The starting design is a 64-residue minibinder aimed at MT3230, a putative response regulatory protein from Actinomycetes. The structures and outcomes that follow all come from computer prediction, not laboratory measurement.

Target sequence: MTAAPHEAAPAPQKQETVSVLLYSDDYTTRDAVKVGVGRRASIDTPKIAWTDAATPAAVIELVENNAYDLLILDGEAAKHGGLGLCRTLKSEIYKCPPVMVLIARSQDAWLASWSEADAVVTYPLDPLELQESVADVLRARLVR

Starting design: DIKKLPKIFDKMLEEIKERVEKGEKVTKEDFREMFEQNGLAEFLKDNPDQFESIWRFVEDDIIN

Structure prediction before any mutation:
């Protein structure tokens, strides 16, 4: 066994990884989100470690057992869309992470507000809008 | 008023869930009447697109 050094060189700039949970019952929607956002939402935000979920039960279990920095929920998911799921998470999960909901139409904005979503992106999914929205949420969470 | 709608909506959702658990049918007309009974008739007239969005959510996520 060697003695641990007690002196360290100046620390390099740290790169952080953030954990993002992505829910949709449609894998093509999940792929479109990940492609649109990319490895980093912005140069000034950390790399993203993605976790996929295809059912609301999986989302709840994952959130109860893991720490995430952002939840992205598909409001168009069949049967149990992300708007109702967001409401459930915000009411039942202690210190629920930020939630972004994907919605089909601008008139769904009231439901997004009712769900307590922190951010909303409207279909069709524009990669630039996705990137900017994800980066904004991550900046707000990581700085304060 | 729009400020009261979230609380009223939560109440309506609980009522709908109870009806569905009993095997009762809840129609779009029933749901519209719930808005009227809760003092939201002008909201319906002024916000038809929002009502359709809310009903779609109820039909898809609460009833089905």
């Amino acid at each position: 066994m060697t003695a641990a050094p007690h002196e360290a060189a100046p620390a390099p700039q740290k790169q952080e990884t953030v954990s993002v949970l992505l829910y949709s019952d449609d894998y093509t929607t999940r792929d479109a989100v990940k492609v649109g956002v990319g490895r980093r939402a912005s140069i000034d935000t950390p790399k993203i470690a993605w976790t996929d979920a295809a059912t609301p039960a999986a989302v709840i279990e994952l959130v109860e057992n893991n720490a995430y920095d952002l939840l992205i929920l598909d409001g168009e998911a069949a049967k149990h869309g992300g708007l109702g799921l967001c409401r459930t998470l915000k009411s039942e999960i202690y210190k629920c992470p930020p939630v972004m909901v994907l919605i089909a139409r601008s008139q769904d904005a009231w439901l997004a507000s009712w769900s307590e979503a922190d951010a909303v992106v409207t279909y069709p999914l524009d990669p630039l809008e996705l990137q900017e929205s994800v980066a904004d949420v991550l900046r707000a969470r990581l700085v304060r | 008023d729009i400020k009261k709608l979230p609380k009223i909506f939560d109440k309506m959702l609980e009522e709908i869930k109870e009806r569905v658990e009993k095997g009762e049918k809840v129609t779009k007309e029933d749901f519209r009447e719930m808005f009227e009974q809760n003092g939201l008739a002008e909201f319906l007239k002024d916000n038809p697109d929002q009502f359709e969005s809310i009903w779609r959510f109820v039909e898809d996520d609460i009833i089905n």

The binder rests against the target mainly through helices 1 and 4. Its Pro6, Phe9, Leu13, Ile54 and Phe57 lie against a helical patch formed by the target's Trp110, Leu111 and Trp114, while Asp10, Ser53, Arg56 and Asp61 make polar contacts nearby. Throughout, residues numbered up to 64 are the binder's, and higher numbers are the target's. Each trial changes the template, the best design so far, and is compared with it.

## Trial 1: Ser53 and Asp61

What does S53F/D61E do to helix 4? Ser53 touches the target's Gln107 and hydrogen-bonds to Asp108, while Asp61 rests on His80 and hydrogen-bonds to the backbone of Gly81.

The pair is predicted to impair binding, and no reliable pose emerges. Phenylalanine cannot replace the serine's hydrogen bond and glutamate may overreach, but their effects cannot be separated.

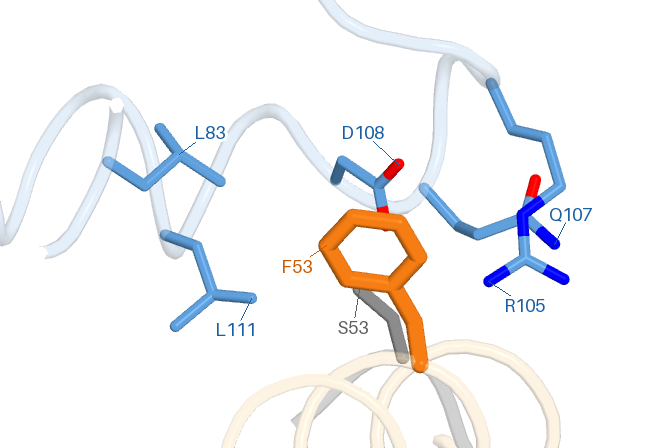
S53F overlaid on the template's pose near Gln107 and Asp108, with the old side chain gray, the new one orange and target residues blue. Dashes in these pictures mark polar contacts in a single prediction; only those that persist from model to model count as bonds in the text.

## Trial 2: Pro6

How does P6F fare in helix 1, where the proline touches only the target's Trp110?

Predicted affinity is much higher, and this variant becomes the template. Phe6 keeps the Trp110 contact and also reaches Ser113 and Trp114. Its broad ring probably buries tryptophan surface that the compact proline leaves uncovered.

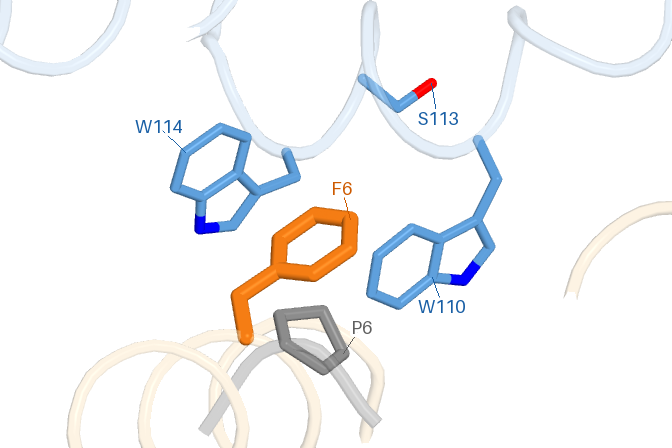
P6F with the target's Trp110, Ser113 and Trp114.

## Trial 3: Phe6, Ile54 and Asp61

What comes of F6K/I54Q/D61E? Phe6 covers Trp110, Ser113 and Trp114, Ile54 lies against Trp110 and Leu111, and Asp61 hydrogen-bonds to Gly81.

This variant ranks far lower, and its placement is uncertain. Trading the ring at position 6 for a charged chain is a plausible cause, though the other changes may contribute.

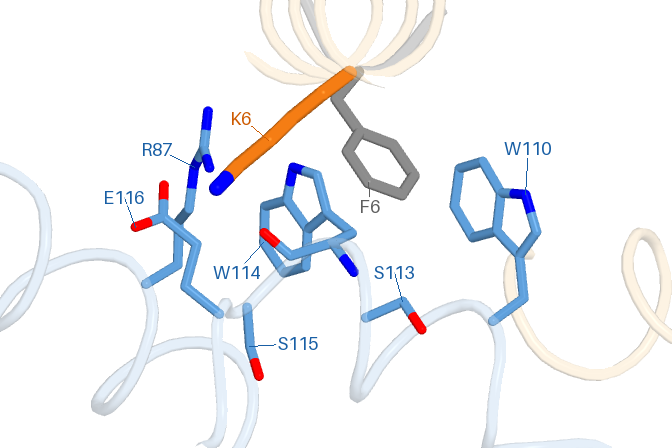
F6K overlaid on the template's pose, beside Trp110, Ser113 and Trp114.

## Trial 4: Phe6 and Asp10

What is the effect of F6L/D10G? Phe6 spans both target tryptophans, and Asp10 forms a salt bridge with Arg87 and a hydrogen bond with Trp114.

The result is a much poorer predicted binder with no dependable pose. Leucine offers less flat surface than phenylalanine, while glycine gives up both polar contacts and tends to loosen a helix. Either could account for the drop.

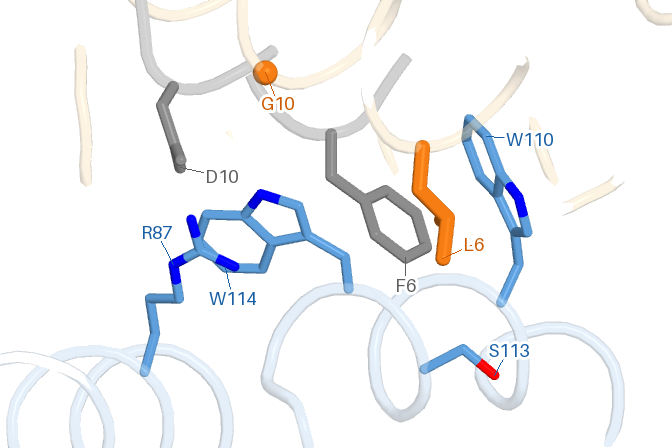
F6L/D10G with Arg87, Trp110, Ser113 and Trp114.

## Trial 5: Phe9, Ser53 and Arg56

How does the interface respond to F9V/S53V/R56L? Phe9 touches Trp110, Leu111 and Trp114, and Ser53 hydrogen-bonds to Asp108. Arg56 forms salt bridges with Glu76 and Asp108, though it sits near the like-charged Arg105.

The combination is computed to be strongly unfavorable, leaving the pose unresolved. It shrinks a central hydrophobic side chain and removes two polar partners of Asp108, so several losses may add up.

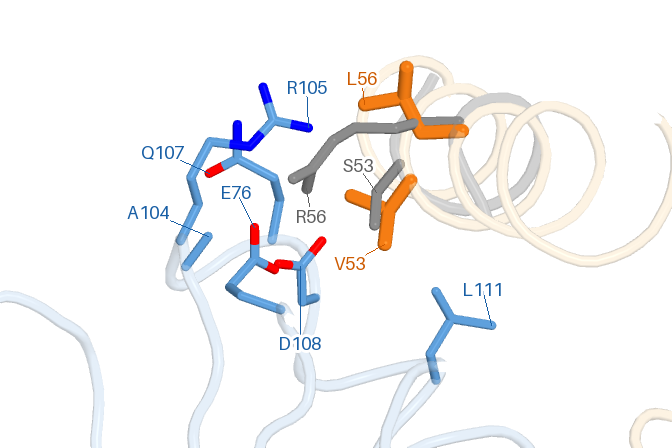
S53V/R56L overlaid on the template's pose, near Glu76, Arg105 and Asp108.

## Trial 6: Phe57

What happens with F57Q alone? The phenylalanine sits on helix 4 against the target's Gly84, Leu111 and Trp114.

This single change is predicted to impair binding severely, and the binder can no longer be placed with confidence. Glycine has no side chain, so Gly84 likely leaves room that a flat ring fills well and a flexible, polar glutamine does not.

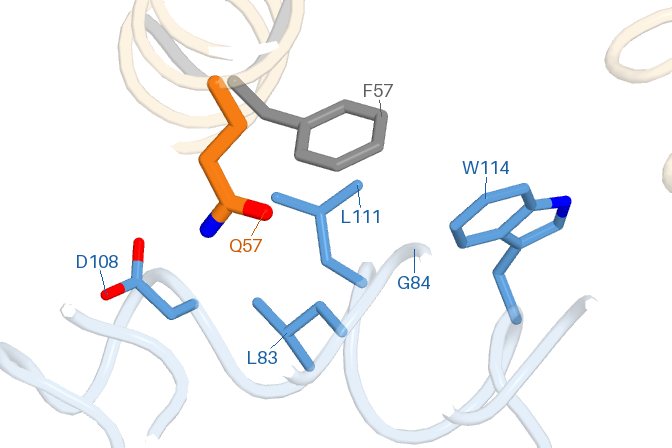
F57Q overlaid on the template's pose, among Gly84, Leu111 and Trp114.

## Trial 7: Asp10, Arg56 and Phe57

Where does D10L/R56P/F57W lead? Asp10 pairs with Arg87, Arg56 pairs with Glu76 and Asp108, and Phe57 meets Gly84, Leu111 and Trp114.

Predicted affinity is far lower. The binder adopts a different pose, in which Leu10 touches Ser113, Pro56 has no stable contact, and Trp57 keeps Leu111 and Trp114 but not Gly84. Lost salt bridges, a helix-disrupting proline and a bulkier ring could each be responsible.

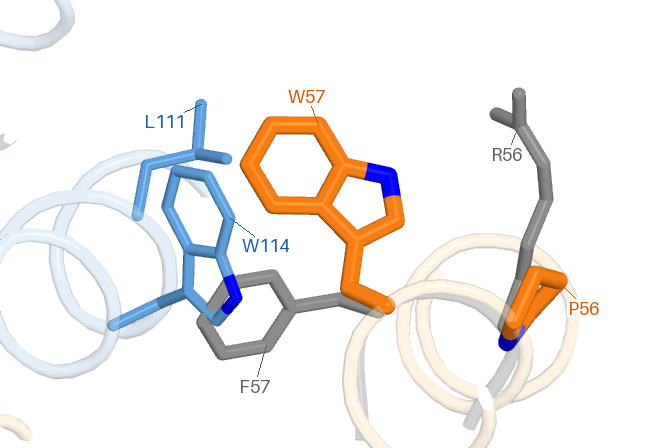
R56P/F57W near Leu111 and Trp114, with the old binder overlaid on the new pose.

## Trial 8: Asp1, Ile2 and Gln37

What about D1S/I2E/Q37A? Asp1 and Ile2 lie in the binder's opening loop and Gln37 in helix 2, and none consistently touches the target in this template.

The variant ranks higher and is carried forward as the template. Glu2 just grazes Ser113, while Ser1 and Ala37 make no lasting contact, so the contacts do not explain the gain.

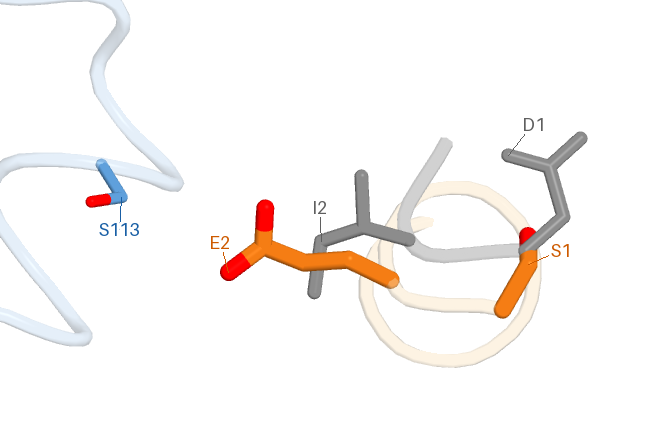
D1S/I2E with the target's Ser113.

## Trial 9: Glu2, Phe6 and Ile54

How does E2L/F6K/I54Q compare? Glu2 brushes Ser113, Phe6 lies across both tryptophans, and Ile54 contacts Trp110 and Leu111.

It is a far poorer predicted binder, without a trustworthy pose. F6K and I54Q also appear together in trial 3, which casts suspicion on one or both without telling them apart.

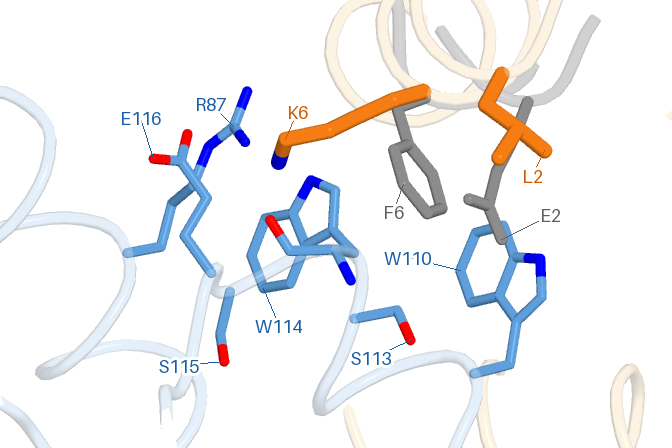
E2L/F6K overlaid on the template's pose, near Trp110, Ser113 and Trp114.

## Trial 10: Leu5 and Ile54

What follows from L5E/I54Q? Leu5 in helix 1 leans on the target's Trp110, and Ile54 in helix 4 on Trp110 and Leu111.

The pair is predicted to improve binding, giving a new template. Glu5 only skims Trp110, but Gln54 keeps both of the isoleucine's partners. Elsewhere, Asp49 gains contact with Gln107 and Arg56 with Arg105, while the Ser53 hydrogen bond to Gln107's backbone and the Arg56 salt bridge to Glu76 disappear.

Neither change can be credited alone. Since glutamine can be accommodated at position 54, F6K becomes the likelier cause of the drops in trials 3 and 9.

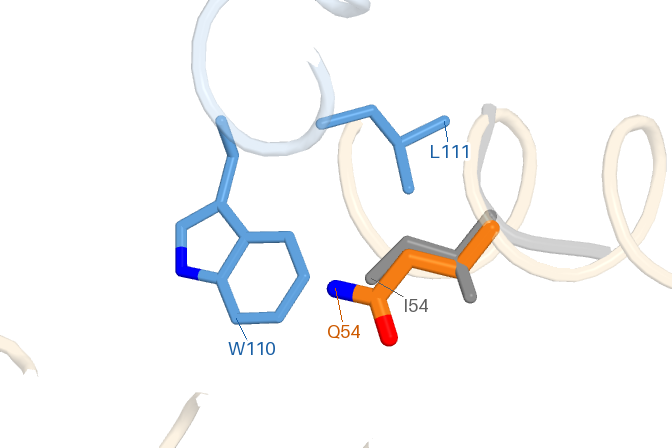
I54Q with the target's Trp110 and Leu111.

## Trial 11: Asp49, Arg56 and Asp61

What does D49S/R56F/D61S do along helix 4? Asp49 touches Gln107, Arg56 lies against Arg105 and pairs with Asp108, and Asp61 hydrogen-bonds to Gly81.

Predicted affinity falls steeply, and no clear pose remains. Any relief from repulsion by Arg105 seems to be outweighed, perhaps by the lost salt bridge or by the shorter reach of the serines.

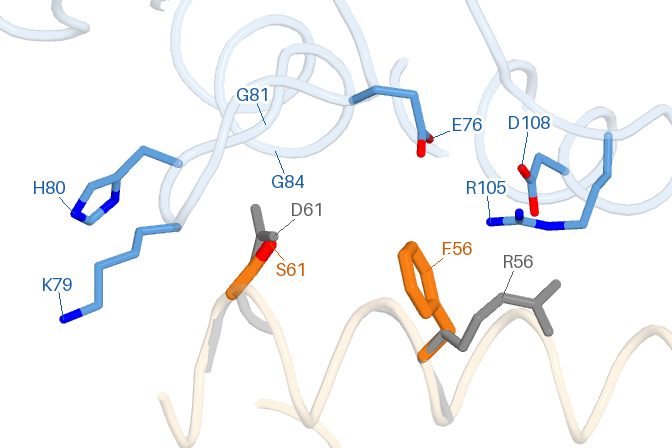
R56F/D61S overlaid on the template's pose, near Gly81, Arg105 and Asp108.

## Trial 12: Glu2, Glu5 and Asn64

How does E2Y/E5F/N64Q turn out? Both glutamates lightly touch Trp110, Glu2 also brushes Ser113, and Asn64 in the closing loop has no regular target contact.

The set is computed to be highly unfavorable, with the binder's position left in doubt. The earlier light contacts do not explain so large a drop, but adding rings near the target's tryptophans is apparently no general recipe.

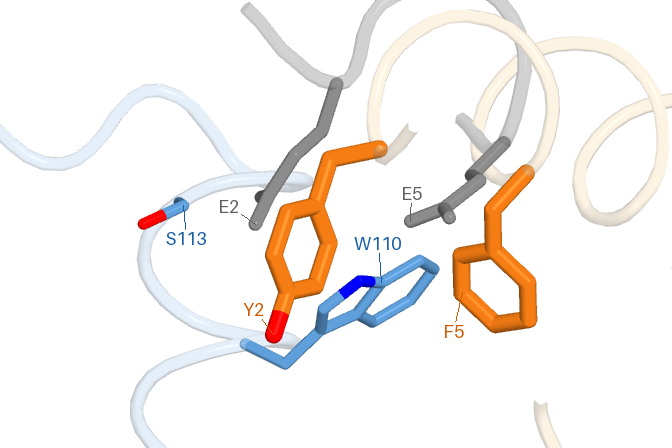
E2Y/E5F overlaid on the template's pose, beside Trp110 and Ser113.

## Trial 13: Asp60

What is the effect of D60N, where the helix 4 aspartate only grazes Lys79 in a target loop?

Predicted affinity is essentially unchanged, so the template stays. Asn60 rests on Lys79 and hydrogen-bonds to its backbone, while Arg56 regains Glu76 and no longer presses against Arg105. The new hydrogen bond may simply offset the loss of a negative charge near the lysine.

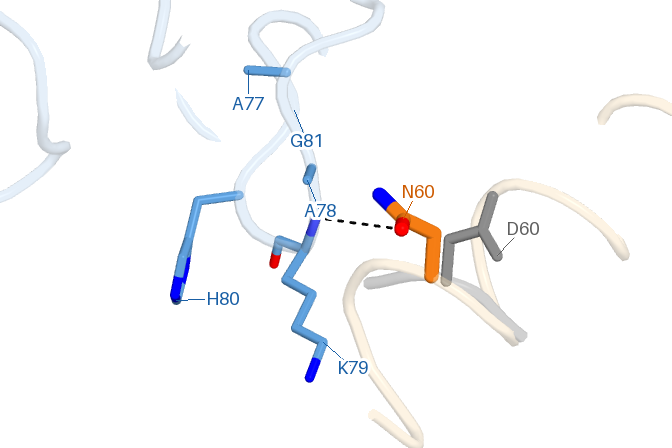
D60N with the target's Lys79, His80 and Gly81.

## Trial 14: Phe9 and Gln54

What comes of F9N/Q54V? Both original residues contact Trp110 and Leu111, and Phe9 also reaches Trp114.

The variant ranks much lower and has no convincing pose. Valine resembles the isoleucine that position 54 held in earlier templates, so the likelier cause is a small polar asparagine replacing the ring at position 9.

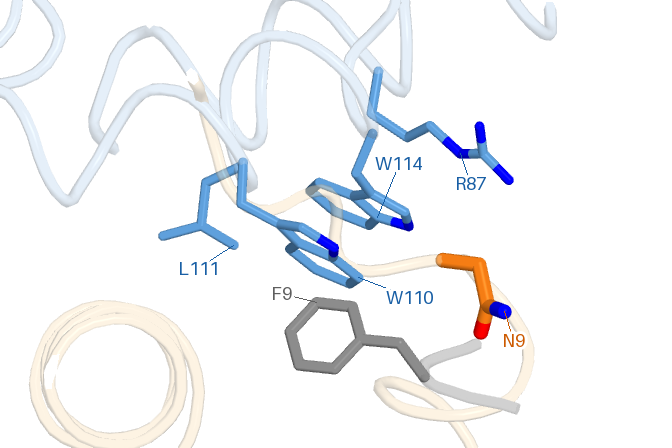
F9N overlaid on the template's pose, facing Trp110, Leu111 and Trp114.

## Trial 15: Glu2 and Phe57

How does E2M/F57V fare? Glu2 skims Trp110 and Ser113, while Phe57 sits against Gly84, Leu111 and Trp114.

These changes are predicted to impair binding greatly, and the pose is uncertain. Valine is hydrophobic but probably too short to fill the ring's place, although a role for Met2 is not excluded.

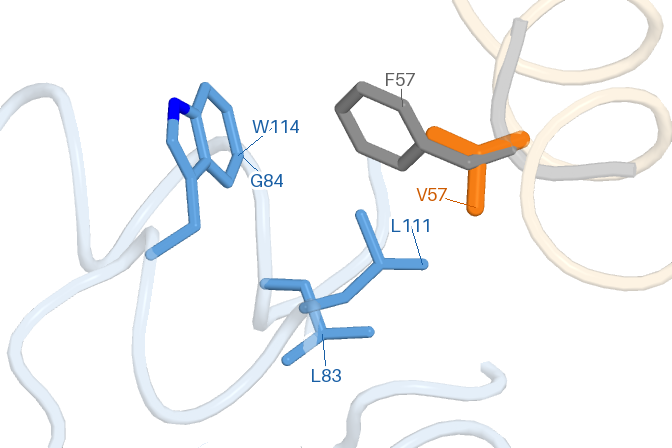
F57V overlaid on the template's pose, near Gly84, Leu111 and Trp114.

## Trial 16: Leu13 and Phe57

What happens with L13V/F57L? Leu13 in helix 1 touches the target's Trp114, which Phe57 also contacts along with Gly84 and Leu111.

Predicted affinity is much lower, with no reliable placement. Both changes trim the packing around Trp114 and may share the blame. Taken with the glutamine, tryptophan and valine variants, this suggests that position 57 depends on phenylalanine's size and shape.

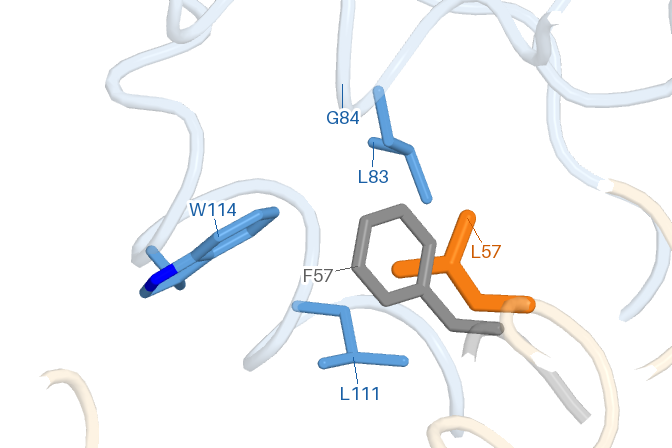
F57L with Gly84, Leu111 and Trp114.

## Trial 17: Phe9, Asp49 and Gln54

Where does F9K/D49Y/Q54M lead? Phe9 lies against Trp110, Leu111 and Trp114, Asp49 against Gln107, and Gln54 against Trp110 and Leu111.

This is a much poorer predicted binder whose pose cannot be pinned down. Lysine would bring a charge into the hydrophobic patch. Every variant that replaces Phe9 ranks far lower, though each carries other changes too.

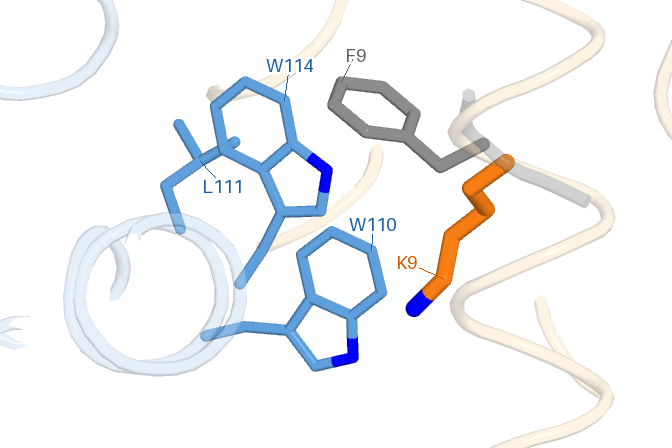
F9K overlaid on the template's pose, facing Trp110, Leu111 and Trp114.

## The overall best design

The template from trial 10 is the best design, carrying D1S/I2E/L5E/P6F/Q37A/I54Q. It ranks far above the start, and its interface is predicted with confidence.

Final design: SEKKEFKIFDKMLEEIKERVEKGEKVTKEDFREMFEANGLAEFLKDNPDQFESQWRFVEDDIIN

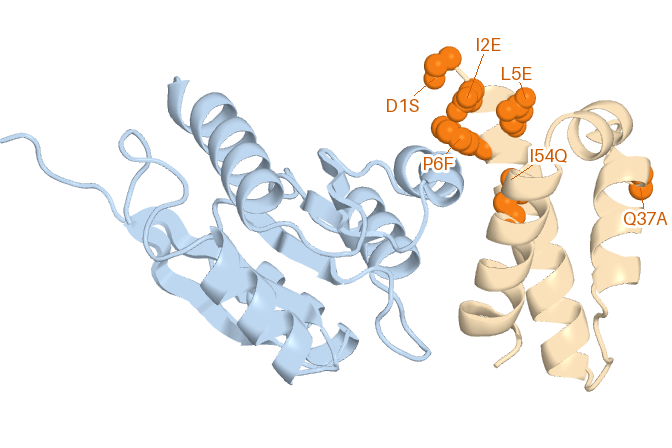
The whole final complex, with the target pale blue, the binder pale orange and side chains that differ from the start as orange spheres.

## What this target wants

The predictions favor phenylalanines at binder positions 6, 9 and 57, covering the target's Trp110, Leu111 and Trp114, with Leu13 alongside. Single changes support Phe6 and Phe57, while the case for Phe9 and Leu13 rests on combinations. Position 54 accepts isoleucine or glutamine, and position 60 aspartate or asparagine.

Around that core, the favored designs keep matched polar partners: Asp10 for Arg87 and Trp114, Ser53 and Arg56 for Asp108, and Asp61 for the Gly81 backbone. None of these is tested alone.

The predictions argue against smaller, polar or charged replacements for the three rings, and against stripping away the polar contacts around them. At the peripheral positions 2 and 5, they favor the design with glutamates over the one with added aromatic rings.